Designing a Minibinder for Dynein Light Chain Roadblock

The target is dynein light chain roadblock from Eumetazoa: MAEVEETLKRIQSHKGVIGTIVVNAEGIPIRTTLDNSTTVQYAGLLHQLSMKAKSTVRDIDPQNDLTFLRIRSKKHEIMVAPDKEYLLIVIQNPSE

The starting design is a 66-residue minibinder: DKVTVEKDPENNRVIVIVDGHRLTITYDPDLDSLRYEFSGEDTLLGIDLFFPALDYLVEMAREANQ

Modelled complex:
Amino acid sequence: MAEVEETLKRIQSHKGVIGTIVVNAEGIPIRTTLDNSTTVQYAGLLHQLSMKAKSTVRDIDPQNDLTFLRIRSKKHEIMVAPDKEYLLIVIQNPSE
Amino acid sequence: DKVTVEKDPENNRVIVIVDGHRLTITYDPDLDSLRYEFSGEDTLLGIDLFFPALDYLVEMAREANQ
């Protein structure tokens, strides 16, 4: 938990960050800077996507573990980083 | 719906075209990361489309090892 708080503090200081979400192992958001509706939508989908992504990386190279995902659309860029049992989600402007 | 898959093993990526949208998934082995690019504006739609697209990345990696 203390390490997660330090990571969030660093992330939130970056320019262009719109919001951050922390999700537990069950896909439940435990910390968010965004409204509840947005938080639930992103948390559920990104938790599921990260689980499949971890499996995918292991299928490609069994000795590797997924470090992060970066998802970019025209509207947003989302960074998803697994940290132990937690998932750190950052939503930011795509110009970065 | 029409789905076109373009496998690019030299760049560790697959490009999936579905309903006029381009999805690109790149695996970066140096960073152990996946980079997803969606050509559309609806980020949630892009996330939904990446679920089946990841299977094509695995398929490409297996074919490259043949």

The site has two parts. The binder's fourth strand pairs with the target's backbone from Thr67 to Arg72, while the binder's helix lies along a helical surface running from target Gln41 to Ile60. All structures and outcomes here are model predictions, and experiments might show something different.

1. Problem: Binder Asp48, in the helix, only grazes target Leu45. What happens if we swap Asp48 to Arg? Solution: The swap is predicted to improve binding greatly, and this mutant becomes the best design so far. Arg48 rests against target Leu45, while binder Thr43 shifts its packing from target Ile78 to Ser73 and His76. Arginine's long hydrocarbon stem probably suits the leucine better than a short, charged aspartate does.

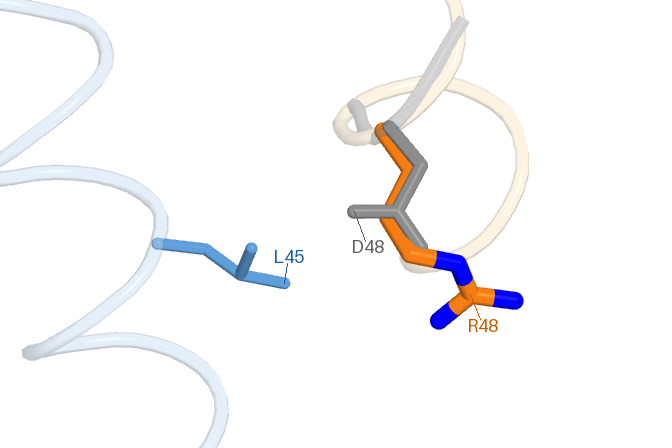
Asp48 to Arg beside target Leu45, with the old side chain gray, the new one orange and the target blue. Throughout, dashed lines are the polar contacts of just the one model drawn; only those that persist from model to model count as bonds in the text.

2. Problem: Further along the helix, binder Leu54 lies against target Lys52 and Thr56. How does Leu54 to Phe fare? Solution: It is predicted to impair binding, so leucine stays. The ring reaches target Leu49 and Ala53 as well, but binder Phe50 loses target Ile71. The added bulk may disturb neighboring packing.

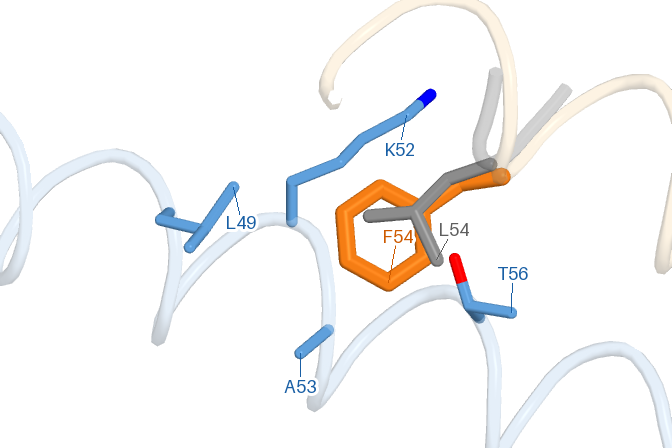
Leu54 to Phe, with target Leu49, Lys52, Ala53 and Thr56.

3. Problem: Binder Leu34, on the fourth strand, sits among target Ala53, Val57, Leu66 and Leu69, and its backbone pairs with target Phe68 and Arg70. What does Leu34 to Arg do? Solution: This swap is predicted to impair binding severely and is dropped. No reliable bound arrangement emerges, probably because burying a charge in a hydrophobic pocket is costly.

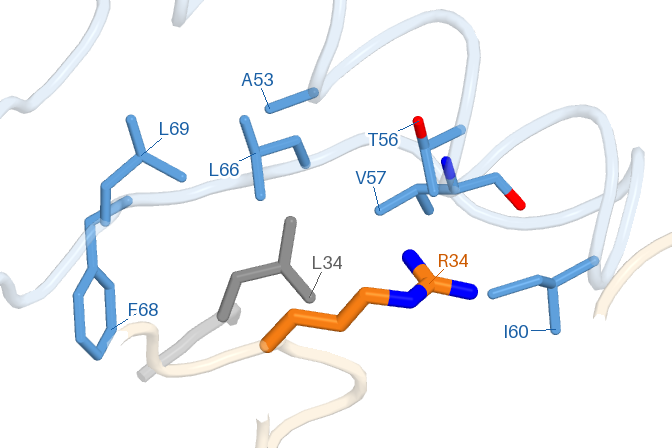
Leu34 to Arg, overlaid on the earlier pose, among target Ala53, Val57, Leu66 and Leu69.

4. Problem: On the same strand, binder Phe38 pairs with the backbone of target Arg72 and touches Ser73, while binder loop residue Ser39 brushes target Lys74. What follows from Phe38 to Asp with Ser39 to Leu? Solution: Together they are predicted to impair binding greatly, and neither is kept. The binder's placement becomes uncertain. Trading a ring for a charge may loosen the strand's end, but either swap could be responsible.

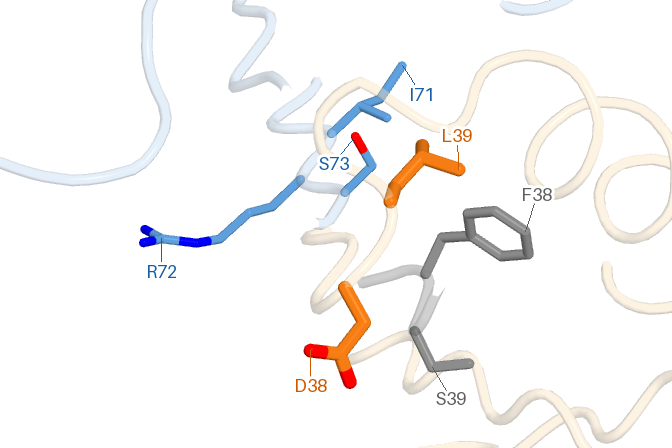
Phe38 to Asp and Ser39 to Leu, overlaid on the earlier pose, with target Ile71, Arg72 and Ser73.

5. Problem: Binder loop residue Glu41 touches target Lys74 and Lys75, and binder helix residue Phe51 covers target Gln48 and Leu49. What about Glu41 to Asp with Phe51 to Ile? Solution: Predicted binding is essentially unchanged, and the pair is not adopted. Asp41 keeps only target Lys75. Ile51 retains both partners and adds a backbone hydrogen bond to target Lys52, while binder Arg62 gains a salt bridge to target Asp59. Preserving charge at one position and hydrophobicity at the other may suffice.

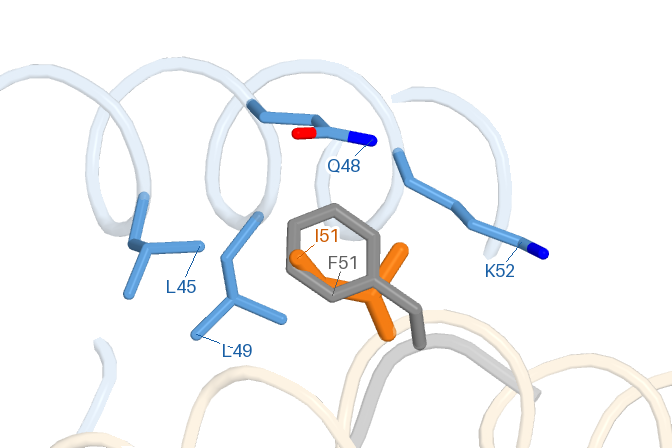
Phe51 to Ile, with target Leu45, Gln48, Leu49 and Lys52.

6. Problem: Binder strand residue Tyr36 leans on target Ile71 and pairs with the backbone of target Arg70 and Arg72. Binder helix residue Leu44 meets target Gln41 and Tyr42. How does Tyr36 to Glu with Leu44 to Phe turn out? Solution: The combination is predicted to impair binding sharply and is discarded. The complex has no dependable pose. A charge beside the isoleucine or crowding at the helix could explain this, but the mutant cannot separate them.

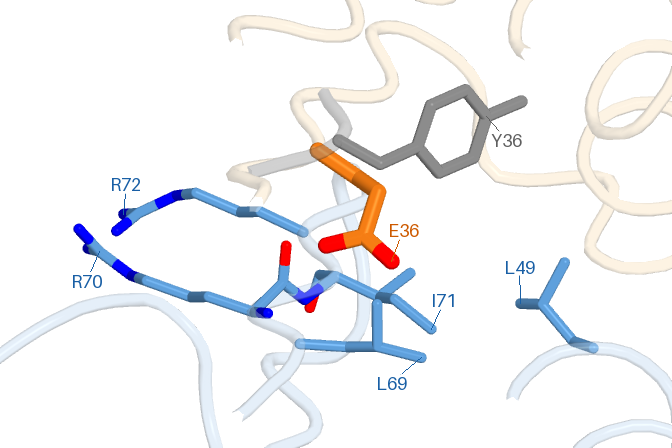
Tyr36 to Glu, overlaid on the earlier pose, near target Arg70, Ile71 and Arg72.

7. Problem: Binder Ile47 points from the helix into target Tyr42, Leu45, Leu46 and Ile71. What should we expect of Ile47 to Trp? Solution: Tryptophan is predicted to impair binding greatly, so isoleucine remains. The binder can no longer be placed with confidence, which suggests that the double ring is too large for this pocket.

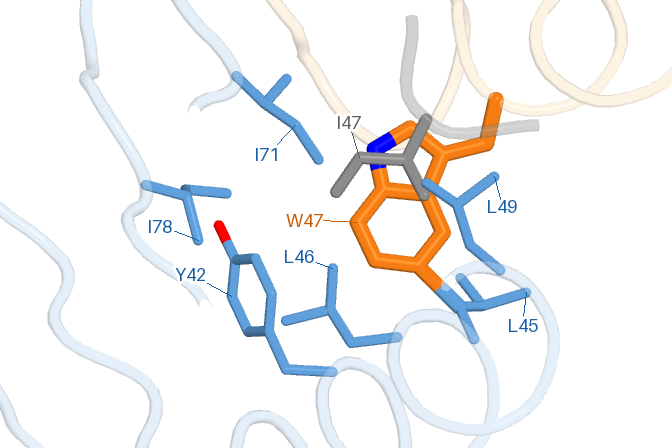
Ile47 to Trp among target Tyr42, Leu45, Leu46 and Ile71.

8. Problem: One helical turn earlier, binder Leu44 contacts target Gln41 and Tyr42. What is the effect of Leu44 to Trp? Solution: The swap is predicted to impair binding strongly and is left behind. Trp44 keeps both contacts and adds target Leu45, which binder Arg48 now loses. The ring may displace the arginine, though the contacts alone hardly explain so large an effect.

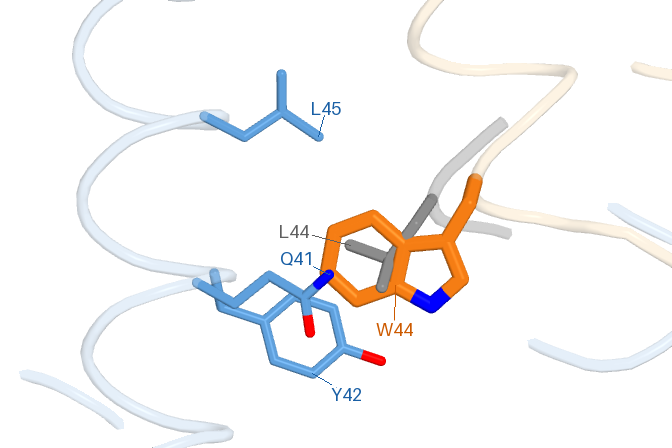
Leu44 to Trp, with target Gln41, Tyr42 and Leu45.

9. Problem: Binder strand residue Arg35 lies against target Arg70, a like charge, and binder Phe51 covers target Gln48 and Leu49. What comes of Arg35 to Gln with Phe51 to Val? Solution: Binding is predicted to stay about level, so the best design so far stands. Gln35 scarcely reaches target Arg70, while Val51 holds both partners and adds a backbone hydrogen bond to target Lys52. Reduced repulsion may offset lost packing, or both swaps may matter little.

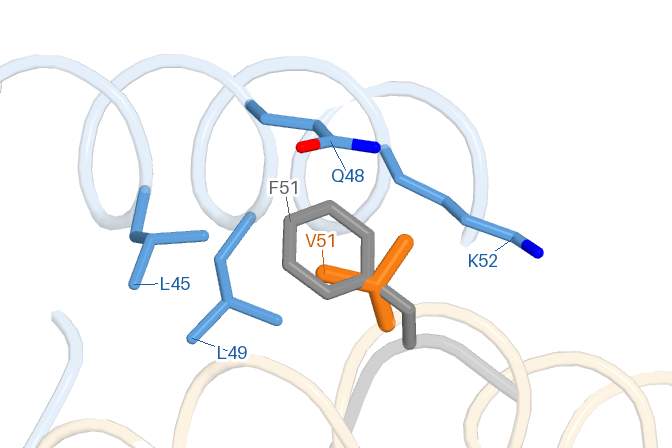
Phe51 to Val, with target Leu45, Gln48, Leu49 and Lys52.

10. Problem: Binder Pro29, in a loop, skims target Asn64. How does Pro29 to Lys compare? Solution: No appreciable change in binding is predicted, and proline stays. Lys29 only brushes target Asp61 and Asn64, and binder Tyr27 gains contact with that aspartate. The side chain at position 29 seems too peripheral to contribute much.

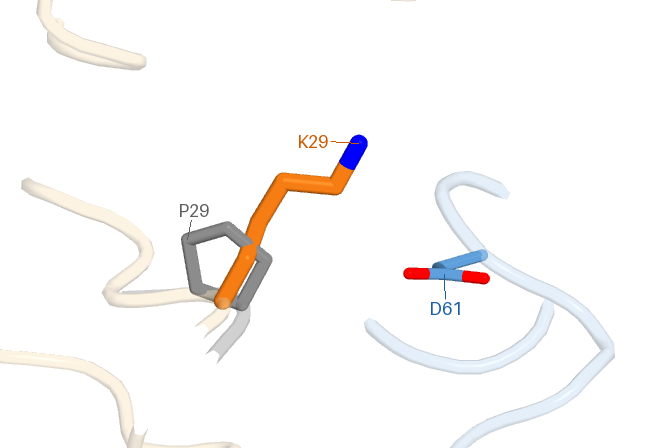
Pro29 to Lys near target Asp61.

11. Problem: Early in the helix, binder Thr43 packs against target Ser73 and His76 and hydrogen-bonds to both. What does Thr43 to Ala bring? Solution: It is predicted to impair binding greatly, so threonine is retained. Ala43 touches target Ile78 and makes a backbone hydrogen bond to Ser73, but the His76 bond disappears, and binder Ile47 loses target Tyr42. The threonine hydroxyl probably anchors the helix to this target loop.

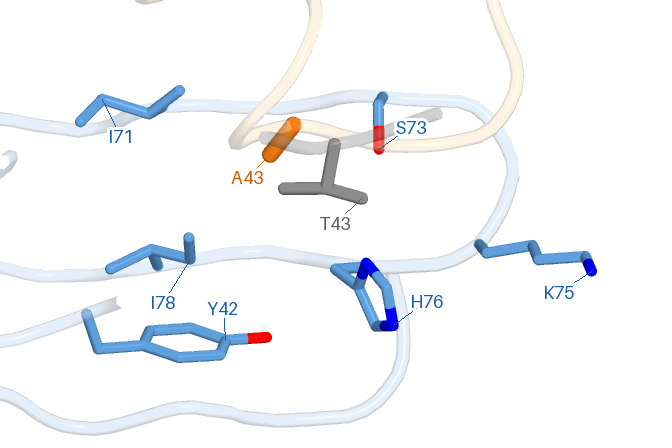
Thr43 to Ala, with target Tyr42, Ser73, His76 and Ile78.

12. Problem: We return to binder Phe51, over target Gln48 and Leu49. What does Phe51 to Ile do alone? Solution: It leaves predicted binding about the same and is not carried forward. Ile51 keeps both partners. Binder Phe50 loses target Leu49 and Ile71, while binder Tyr36 gains target Leu49 and Leu69. The packing apparently adjusts, so position 51 seems not to need a ring.

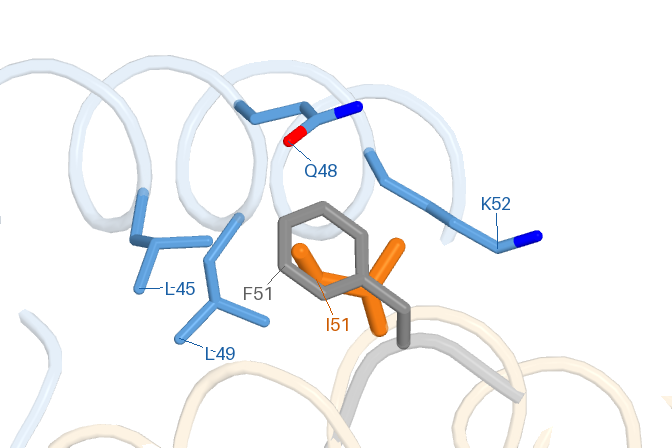
Phe51 to Ile beside target Leu45, Gln48, Leu49 and Lys52.

13. Problem: Binder loop residue Ser39 grazes target Lys74, and binder helix residue Val58 meets target Thr56 and Asp59. Where do Ser39 to Gln and Val58 to Thr take us? Solution: Predicted binding holds roughly steady, and neither swap is kept. Gln39 remains marginal, and Thr58 keeps only target Asp59. Threonine resembles valine in shape, which may explain its tolerance beside polar neighbors.

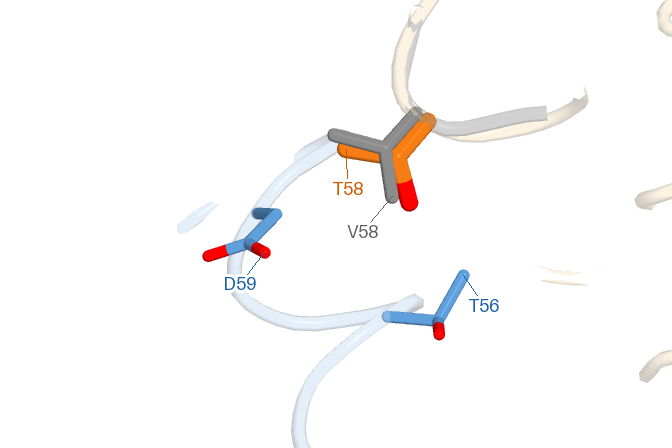
Val58 to Thr, with target Thr56 and Asp59.

14. Problem: Binder Tyr36 rests on target Ile71, between its backbone partners Arg70 and Arg72. What happens with Tyr36 to Arg? Solution: Arginine is predicted to impair binding severely and is rejected. No convincing bound pose remains. The mutant with glutamate here also fares poorly, albeit with a second swap, so losing the ring beside a hydrophobic patch is a likelier cause than the sign of the charge.

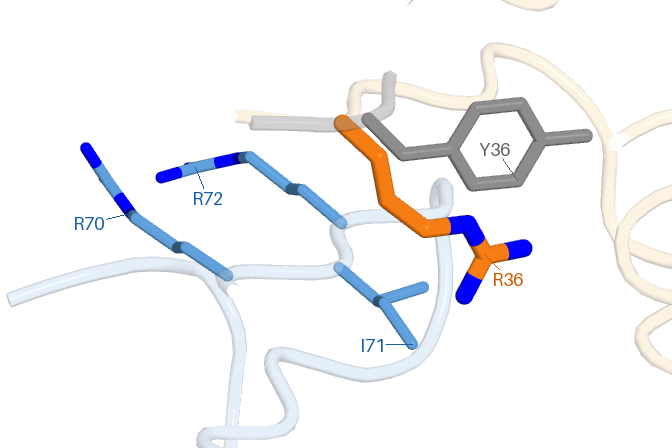
Tyr36 to Arg, overlaid on the earlier pose, with target Arg70, Ile71 and Arg72.

15. Problem: Binder strand residue Phe38 meets target Arg72 and Ser73, and binder helix residue Phe50 presses on target Leu49 and Ile71. How does Phe38 to Ala with Phe50 to Trp fare? Solution: The pair is predicted to impair binding greatly and is set aside. Its pose is too uncertain to show contacts. Both mutants lacking Phe38 suffer, suggesting that its ring matters, but neither isolates it, and Trp50 may cause crowding.

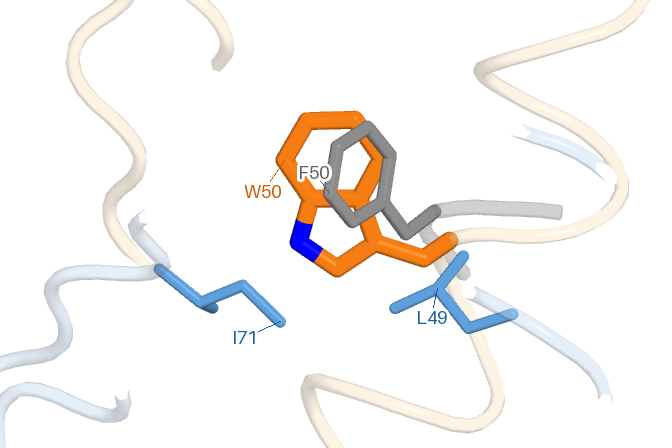
Phe50 to Trp, with target Leu49 and Ile71.

16. Problem: Binder Ile17, on the second strand, has no lasting target contact. Binder Asp32, opening the fourth strand, hydrogen-bonds to target Asn64 and pairs with the backbone of target Thr67. What results from Ile17 to Phe with Asp32 to Gly? Solution: These swaps are predicted to improve binding, making this the best design so far. Phe17 still makes no steady contact. Gly32 gives up target Asn64 but keeps its bonds to Thr67. Binder Tyr27 gains a hydrogen bond to target Asp61, and the backbone of binder Pro29 gains one to target Asn64. Glycine may let the adjoining loop settle, or phenylalanine may steady the binder's fold, so neither gets sole credit.

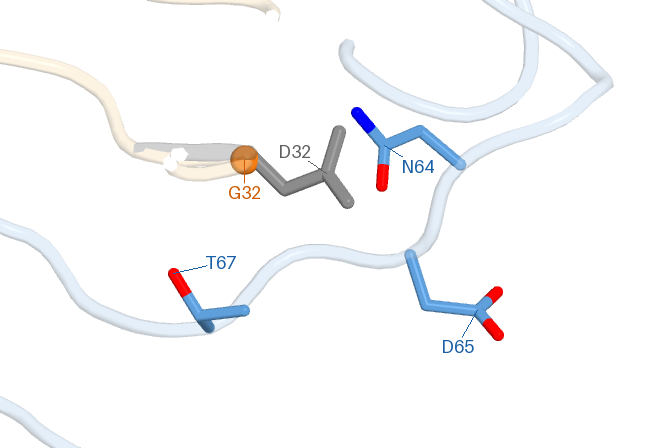
Asp32 to Gly, with target Asn64, Asp65 and Thr67.

The best design overall carries Ile17 to Phe, Asp32 to Gly and Asp48 to Arg, and is predicted to bind far better than the start: DKVTVEKDPENNRVIVFVDGHRLTITYDPDLGSLRYEFSGEDTLLGIRLFFPALDYLVEMAREANQ

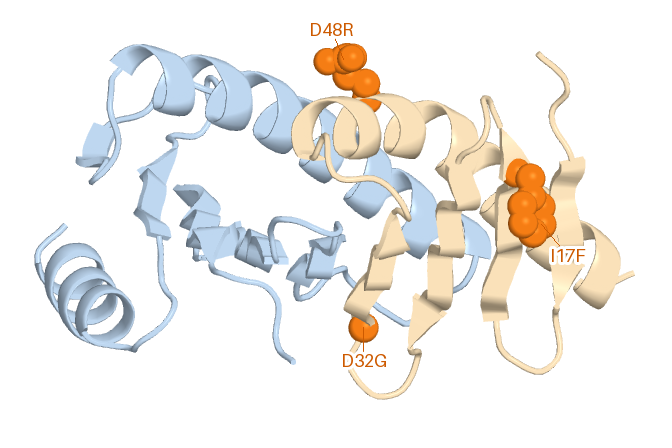
The final complex, with the target pale blue, the binder pale orange and side chains that differ from the start as orange spheres.

What does this target want from a binder? The predictions favor a paired strand carrying hydrophobic Leu34, aromatic Tyr36 and probably Phe38. On the binder's helix, they favor a hydrogen-bonding threonine at 43, medium-sized aliphatic side chains at 44, 47 and 54, and arginine over aspartate at 48. Binder Gly32 and Phe17 are favored as a pair, while position 51 accepts smaller hydrophobic residues. The predictions argue against charges at binder positions 34 and 36, removing the hydroxyl at 43, and bulky rings at 44, 47 or 54, even where a ring touches more of the target.